# Reviewing a minibinder against a ribonuclease P protein

The starting design was a helical, 72-residue minibinder against the ribonuclease P protein component of *Erysipelothrix* sp.

Target sequence: MKKERRIKRADEFQGIIKKRNSELNSKFVIYHVPKQESYARVGVSVGKKLGNAVLRNKVKRQLRMMIQDIYQKSYSFDSVVIVRSKYFKSDYASNKQELNELFDYIEQRRYANAKIK

Starting binder sequence: QELSEPGMDAYMDFMYGEQGVDALLESPEAFISYLRSAIRYIEENAEEEGLSEKEVRIIRRLAEKTIRELEQ

Here is the predicted structure of the unmutated complex.
């Protein structure tokens, strides 16, 4: 995933989260705001209680691969993706599909009307 | 001083997992309490997390800065 597409600063994470615009499923919570650049940016968090550093780093690598593929489509929002414990109950392909569905749901429900106008 | 990319990833995991976000959105006081708990966890588990003493000091400093800002 390209470096400019990553949200890495704590103040940016907080700013996105504090807008309180979120969508969730059993595996992910996604906080979102309108993108600031021509391209969407994303930050990822795998909370400390979900596992040790080895497991959390594996999950983050998986998410970066998923998002690289998902971002072949254009999205109108920057996001913070927070992993939930049920992520570990499914394989990579199922998790990727559910992540993609949530990104598409956010775009369609929250941002598609702005594009129409 | 800045954290390495893996160190920054760990910092974000400690601060902005689901529990941290819940605390952040609840109140400044709840998030301060959560940050202090996260600092203790990091200090007690640095070796298991693959964090150097320098990285732990940077993480503590970043979290303490946030705490000071919230207390104003």
């Amino acid at each position: 995933m390209k470096k400019e597409r990553r949200i890495k600063r704590a103040d940016e994470f907080q700013g996105i989260i504090k807008k309180r615009n979120s969508e969730l499923n059993s595996k992910f919570v996604i906080y979102h705001v309108p993108k600031q650049e021509s391209y969407a940016r994303v930050g990822v968090s795998v909370g400390k209680k979900l596992g040790n550093a080895v497991l959390r780093n594996k999950v983050k690598r998986q998410l970066r691969m998923m998002i690289q593929d998902i971002y072949q489509k254009s999205y109108s929002f920057d996001s913070v993706v927070i992993v939930r414990s049920k992520y570990f109950k499914s394989d990579y392909a199922s998790n990727k599909q559910e992540l993609n569905e949530l990104f598409d749901y956010i775009e369609q429900r929250r941002y598609a009307n702005a594009k129409i106008k | 001083q800045e954290l390495s990319e893996p160190g920054m990833d760990a910092y974000m995991d400690f601060m902005y997992g689901e529990q941290g976000v819940d605390a952040l959105l609840e109140s400044p006081e709840a998030f301060i309490s959560y940050l202090r708990s996260a600092i203790r966890y990091i200090e007690e588990n640095a070796e298991e997390e693959g964090l150097s003493e320098k990285e732990v000091r940077i993480i503590r400093r970043l979290a303490e800065k946030t705490i000071r800002e919230l207390e104003q």

Binder helix 1 lay against target Ala10, Phe13 and Gln14 and the strand bearing Ser45, placing acidic side chains beside target Arg56, Lys60 and Arg64. Helix 2 covered target Ile17, Tyr31 and Ile82, while helix 3 reached target Lys48 and Arg56.

All structures and binding outcomes here were computed, with no measurements behind them. Each variant was built on and compared with the current lead, initially the starting design.

## p.Met12Ile/p.Tyr16Arg/p.Tyr41Trp

Binder Met12 and Tyr16 both packed on target Ala10 and Phe13 and made backbone hydrogen bonds with Ser45. Tyr16 also bonded to target Gln14, and binder Tyr41 rested on target Lys48.

My read on this variant was a probable loss in predicted affinity. Binder Trp41 kept its contact, but Ile12 lost the bond to target Ser45 and Arg16 left target Ala10. Adding positive charge against this basic surface may also have hurt.

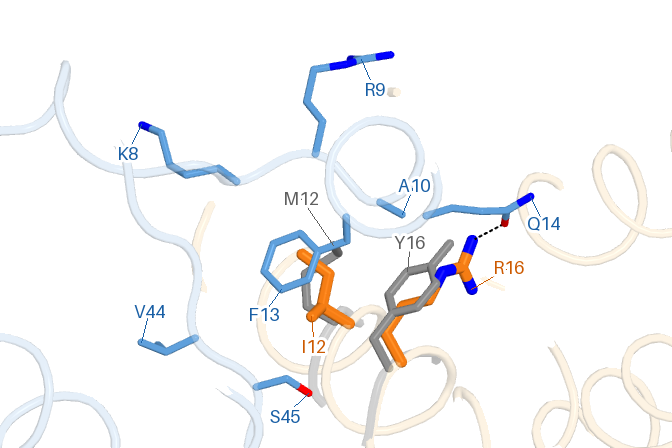
Binder p.Tyr16Arg/p.Met12Ile near target Ala10, Phe13, Gln14 and Ser45, with old side chains gray, new ones orange and target residues blue. The close-ups each come from a single predicted structure, whose polar contacts are dashed; some don't hold up in repeat predictions, and the text doesn't count them.

## p.Met12Glu/p.Leu24Arg/p.Glu49Asp

Binder Met12 sat on target Ala10 and Phe13, Leu24 packed on target Gln14, Ile17 and Lys18, and Glu49 paired with target Arg56.

Against the current lead, the modelled hold was far looser, and no reliable binding arrangement emerged. Putting charges into two hydrophobic contacts was a plausible cause, though neither was tested alone.

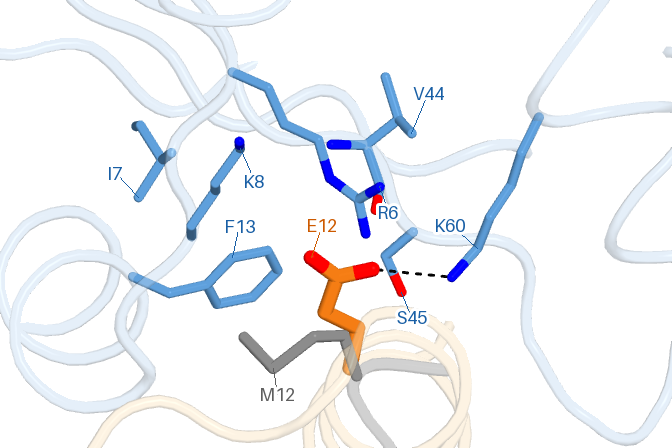
Binder p.Met12Glu near target Phe13, Ser45 and Lys60.

## p.Tyr11Phe/p.Gln19Ile/p.Tyr34Phe

Binder Tyr11 and Tyr34 only grazed target Ala10 and Lys48, respectively, while Gln19 packed on target Lys49.

The mutations rendered the binder much less potent in prediction, leaving its placement uncertain. All three removed polar groups, and I suspected the isoleucine, which offered nothing to the charged tip of target Lys49.

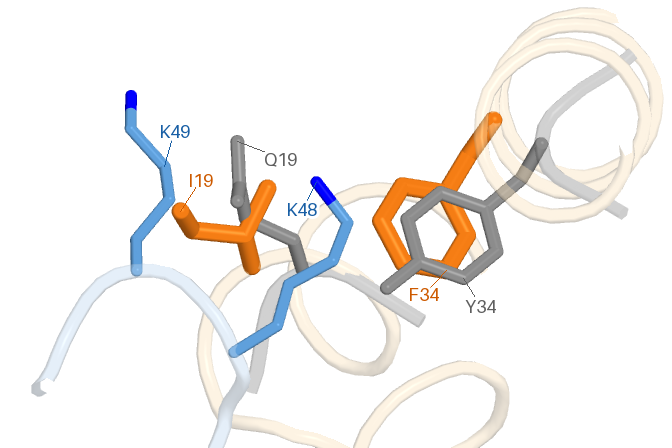
Binder p.Gln19Ile/p.Tyr34Phe with target Lys48 and Lys49.

## p.Gln19Phe/p.Tyr41Phe

Binder Gln19 and Tyr41 lay against the neighboring target residues Lys49 and Lys48, respectively.

Predicted affinity was severely compromised, and the complex could not be modelled with confidence. A second hydrophobic replacement at binder position 19 suggested a need for polarity there, although losing the Tyr41 hydroxyl could have contributed.

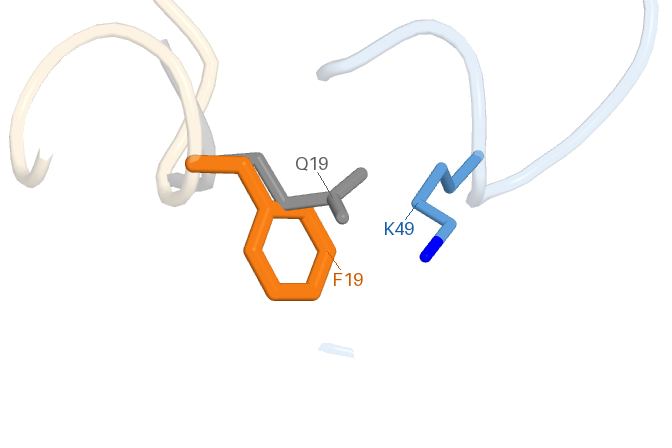
Binder p.Gln19Phe beside target Lys49.

## p.Glu18Met/p.Gln19Val/p.Tyr34Phe

Binder Glu18 formed a salt bridge with target Arg84, Gln19 contacted target Lys49, and Tyr34 brushed target Lys48.

I read this prediction as a large loss in affinity, with no dependable docking. Stripping a charge and two polar groups probably left the binder poorly matched to these basic side chains.

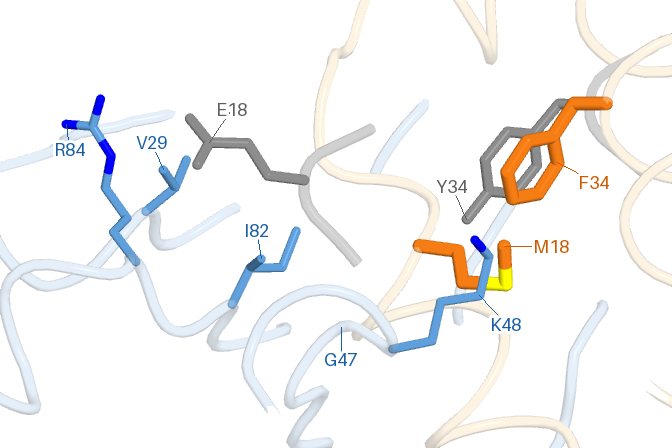
Binder p.Glu18Met/p.Tyr34Phe, laid onto the earlier design's pose, near target Lys48 and Arg84.

## p.Gly17His/p.Glu18Ala/p.Leu24Ile

Binder Gly17, in the loop after helix 1, made a backbone hydrogen bond with target Ser45. Binder Glu18 paired with target Arg84, and Leu24 covered target Gln14, Ile17 and Lys18.

The computed grip was much weaker than the current lead's, and no convincing complex formed. Histidine may have crowded the loop against the target strand, while alanine could not sustain a salt bridge.

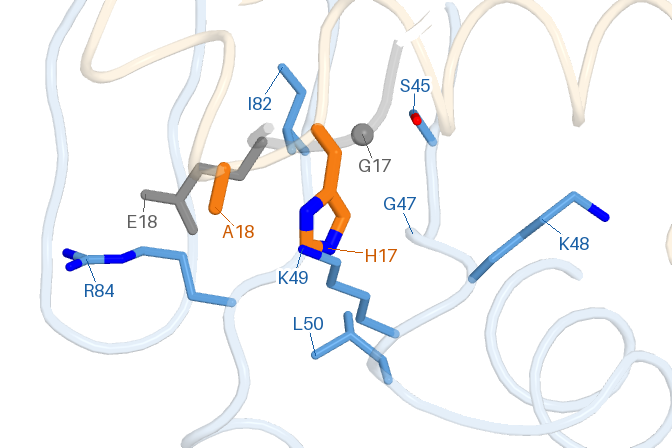
Binder p.Gly17His/p.Glu18Ala near target Ser45, Gly47 and Arg84.

## p.Ala10Asp/p.Glu18Gln

Binder Ala10 made only marginal contact with target Lys60, whereas Glu18 had its salt bridge to target Arg84.

This pair made the binder less potent in the model. Binder Asp10 gained a salt bridge with target Arg56, but Gln18 lost Arg84 and merely skimmed target Val29. The new charge pair apparently did not make up for the old one.

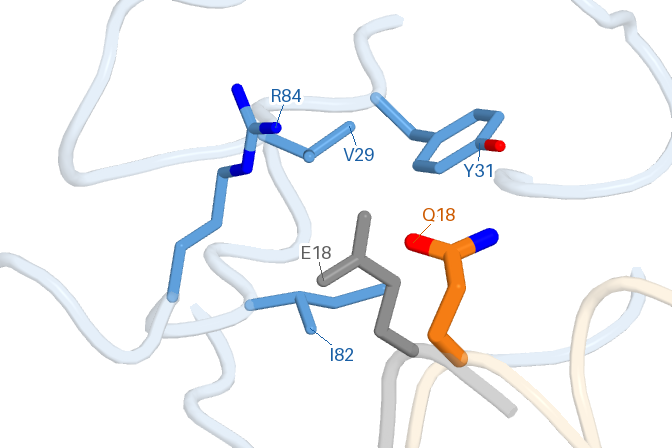
Binder p.Glu18Gln with target Val29, Tyr31, Ile82 and Arg84.

## p.Tyr16Trp/p.Tyr34Gln/p.Arg40Glu

Binder Tyr16 packed on target Ala10, Phe13 and Gln14 and hydrogen-bonded with Gln14 and Ser45. Binder Tyr34 scarcely reached target Lys48, and Arg40 had no lasting target contact.

Predicted affinity was compromised. Binder Trp16 packed on target Gln14 and Ile17 without either hydrogen bond, while Gln34 and Glu40 made no stable contacts. Binder Met8 and Tyr11 gained packing, but Asp9 and Gly17 lost backbone bonds to target Lys60 and Ser45, respectively. The larger ring may have displaced helix 1.

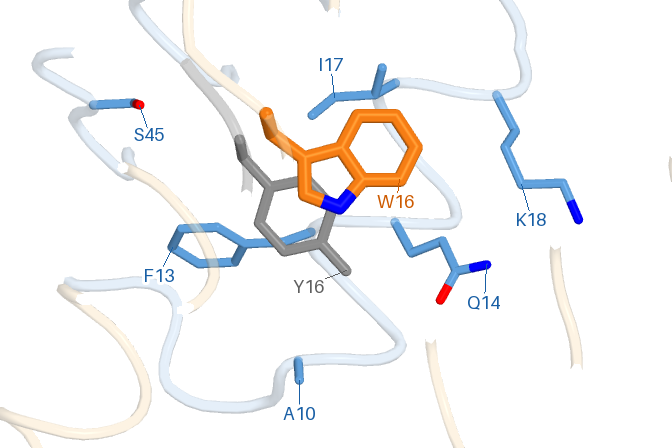
Binder p.Tyr16Trp near target Phe13, Gln14, Ile17 and Ser45.

## p.Asp13Thr/p.Leu24Gly

Binder Asp13 formed salt bridges with target Arg56 and Lys60 and hydrogen bonds to the backbone of Val46 and Lys48. Binder Leu24 packed around target Ile17.

My reading was a steep fall in predicted affinity, with no trustworthy pose. Threonine could not replace the aspartate's charge, and glycine removed a packing side chain while probably destabilizing helix 2. Either could have sufficed.

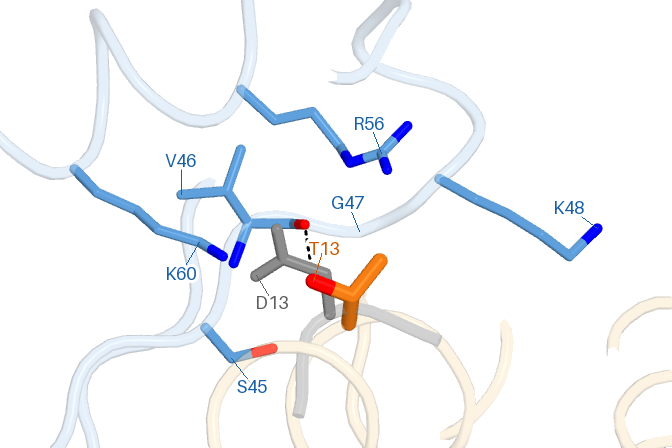
Binder p.Asp13Thr near target Val46, Lys48, Arg56 and Lys60.

## p.Glu5Val/p.Asp13Val

Binder Glu5 paired with target Arg6, and Asp13 bridged target Arg56 and Lys60.

Relative to the current lead, the predicted hold was far looser, and the binder found no well-defined position. Both salt-bridging acids were gone. Together with the threonine variant, this pointed to a need for Asp13, although neither variant isolated it.

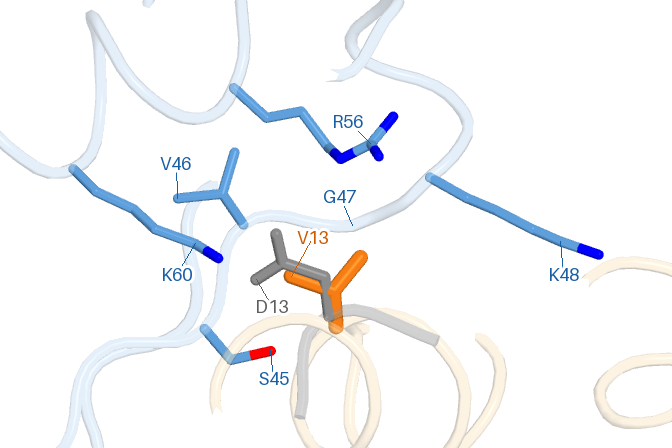
Binder p.Asp13Val near target Val46, Arg56 and Lys60.

## p.Tyr11Phe/p.Met12Gln/p.Gln19Glu

Binder Tyr11 hardly touched target Ala10. Binder Met12 packed on target Ala10 and Phe13 and bonded through backbone with Ser45, while Gln19 rested on target Lys49.

These mutations rendered the binder more potent in prediction, and the variant became the current lead. Binder Phe11 packed on target Ala10, Phe13 and Gln14. Binder Gln12 kept target Phe13 and Ser45 and added a hydrogen bond to Lys60, while Glu19 formed a salt bridge with target Lys48. Binder Met8 gained packing as Tyr16, Val21 and Leu24 each lost some.

The polar additions plausibly suited the target's lysines, but credit could not be divided. Binder Phe11 had also appeared in a much poorer variant, so it was no guarantee of a gain.

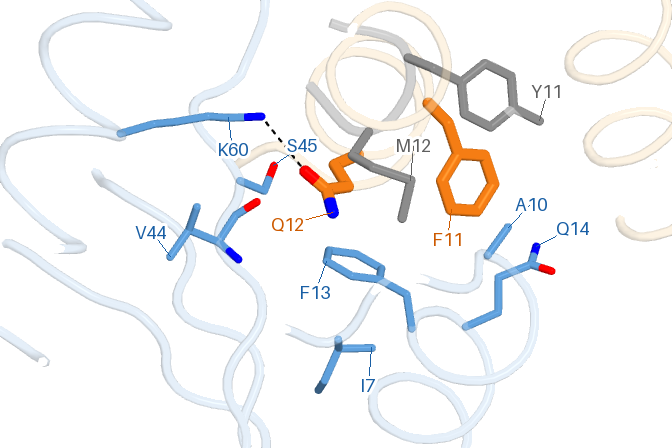
Binder p.Met12Gln/p.Tyr11Phe near target Ala10, Phe13, Ser45 and Lys60.

## p.Asp9Asn/p.Glu49Ile

In the current lead, binder Asp9 and Glu49 formed salt bridges with target Lys60 and Arg56, respectively.

Predicted affinity was improved, and both mutations were carried forward. Binder Asn9 hydrogen-bonded with target Asn57 and Lys60, while Ile49 had no persistent target contact. Binder Thr66 gained packing and a hydrogen bond with target Lys18, and Glu19 lost its bridge to target Lys48. An amide can both donate and accept hydrogen bonds, which may have suited this site better than charge did.

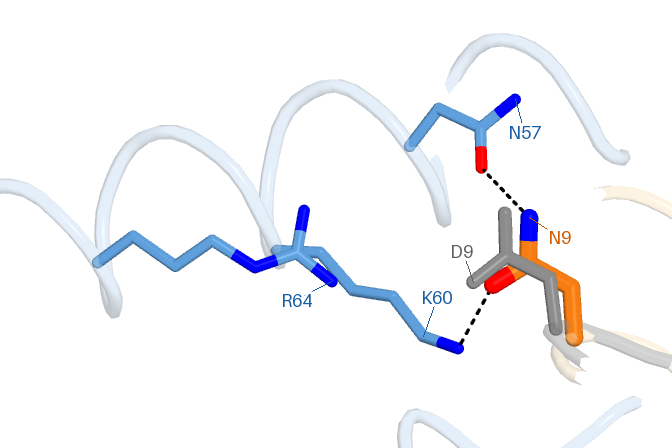
Binder p.Asp9Asn with target Asn57, Lys60 and Arg64.

## p.Leu3Thr/p.Leu25Thr/p.Leu62Lys

All three binder leucines touched the target only lightly in the current lead: Leu3 at Ala10, Leu25 at Tyr31, and Leu62 at Ala10, Asp11 and Gln14.

I took the prediction as a major loss in affinity, with no credible binding mode. Such faint contacts did not explain it; the binder's own packing may have suffered.

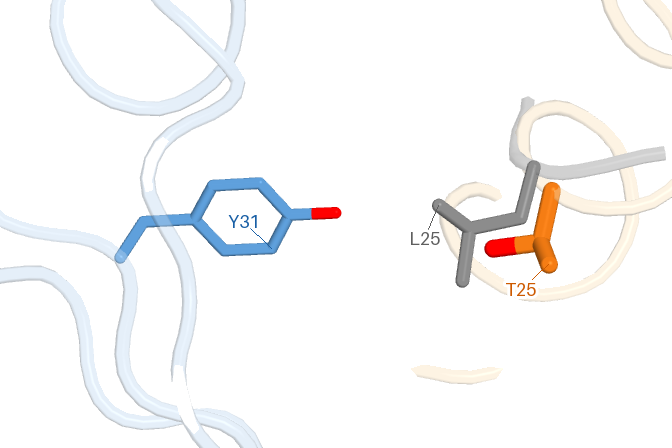
Binder p.Leu25Thr, laid onto the earlier design's pose, beside target Tyr31.

## p.Leu25Glu

Binder Leu25, on helix 2, just reached target Tyr31.

Judged against the current lead, this variant's modelled hold was firmer, and it took over as lead. Binder Glu25 formed a salt bridge with target Arg20 and a hydrogen bond with Tyr31. This single mutation accounted for the gain, probably because glutamate had the reach and charge that threonine lacked.

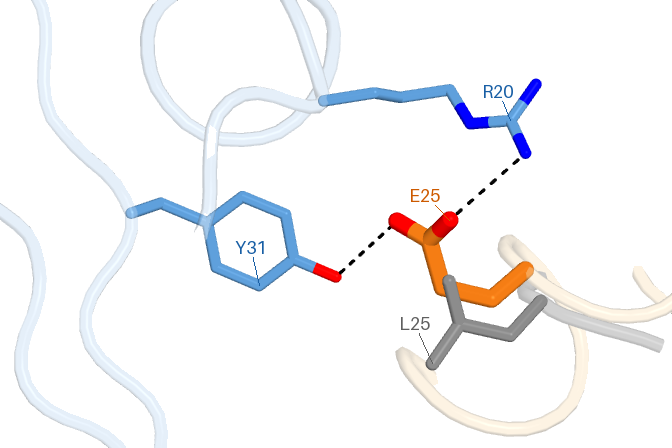
Binder p.Leu25Glu with target Arg20 and Tyr31.

## p.Ile49Glu

Binder Ile49 had no consistent target contact, and this mutation restored the starting residue.

The reversion left the binder neither more nor less potent in prediction, so the current lead kept Ile49. Binder Glu49 regained its salt bridge with target Arg56, and Glu19 its bridge with target Lys48, but Thr66 lost target Lys18. These changes may have cancelled. The result also suggested that binder Asn9 had driven the earlier paired gain.

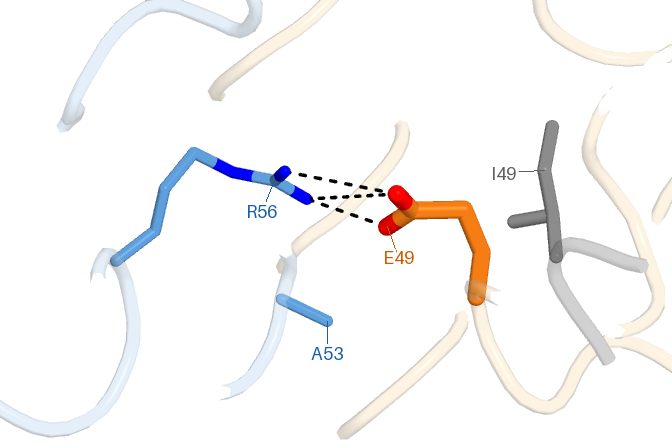
Binder p.Ile49Glu near target Ala53 and Arg56.

## p.Gly17Ser

Binder Gly17 made the loop's backbone hydrogen bond with target Ser45.

Predicted affinity was compromised, and glycine stayed. Binder Ser17 lost that bond and only brushed target Ser45, Gly47 and Ile82, while Glu19 lost a salt bridge with target Lys49. As with histidine, the loop probably needed glycine's small size or backbone freedom.

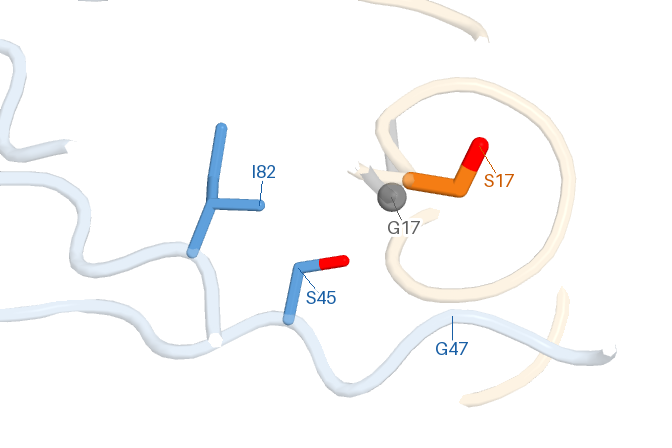
Binder p.Gly17Ser with target Ser45, Gly47 and Ile82.

## The final design

The best design was the p.Leu25Glu variant, carrying p.Asp9Asn/p.Tyr11Phe/p.Met12Gln/p.Gln19Glu/p.Leu25Glu/p.Glu49Ile relative to the start. It was predicted to bind far better than the starting design, through a confidently modelled interface.

Final binder sequence: QELSEPGMNAFQDFMYGEEGVDALEESPEAFISYLRSAIRYIEENAEEIGLSEKEVRIIRRLAEKTIRELEQ

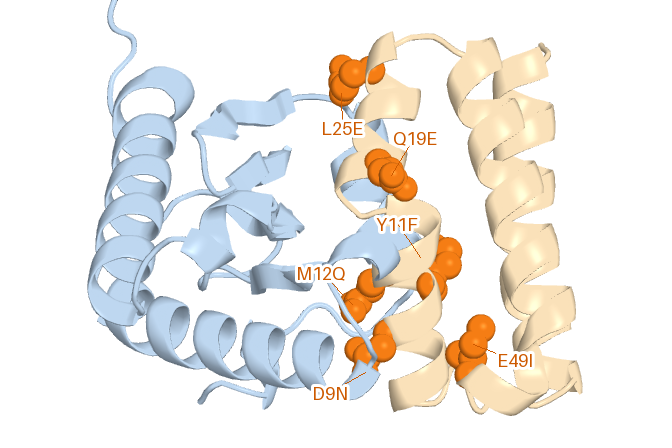
The whole final complex, with the target pale blue, the binder pale orange and side chains that differ from the start as orange spheres.

## What the predictions favored for this target

The predictions favored acids at specific binder positions: Asp13 against target Arg56 and Lys60, Glu18 against Arg84, Glu19 by Lys48 and Lys49, and Glu25 against Arg20 and Tyr31. Amides suited binder positions 9 and 12, near target Lys60. More salt bridges were not automatically better, since binder position 49 did about as well without one.

The preferred packing placed binder Met8, Phe11 and Tyr16 over target Ala10, Phe13 and Gln14, with Val21 and Leu24 covering target Tyr31, Ile82 and Ile17. Binder Gln12, Tyr16 and Gly17 maintained backbone hydrogen bonds with target Ser45.

The predictions argued against a side chain at binder position 17, neutral residues at 13 or 18, hydrophobic residues at 19, and replacing Tyr16 or Leu24. Only the preferences for binder Gly17 and Glu25, and the indifference at position 49, came from single mutations; the rest were inferences from contacts and combined changes.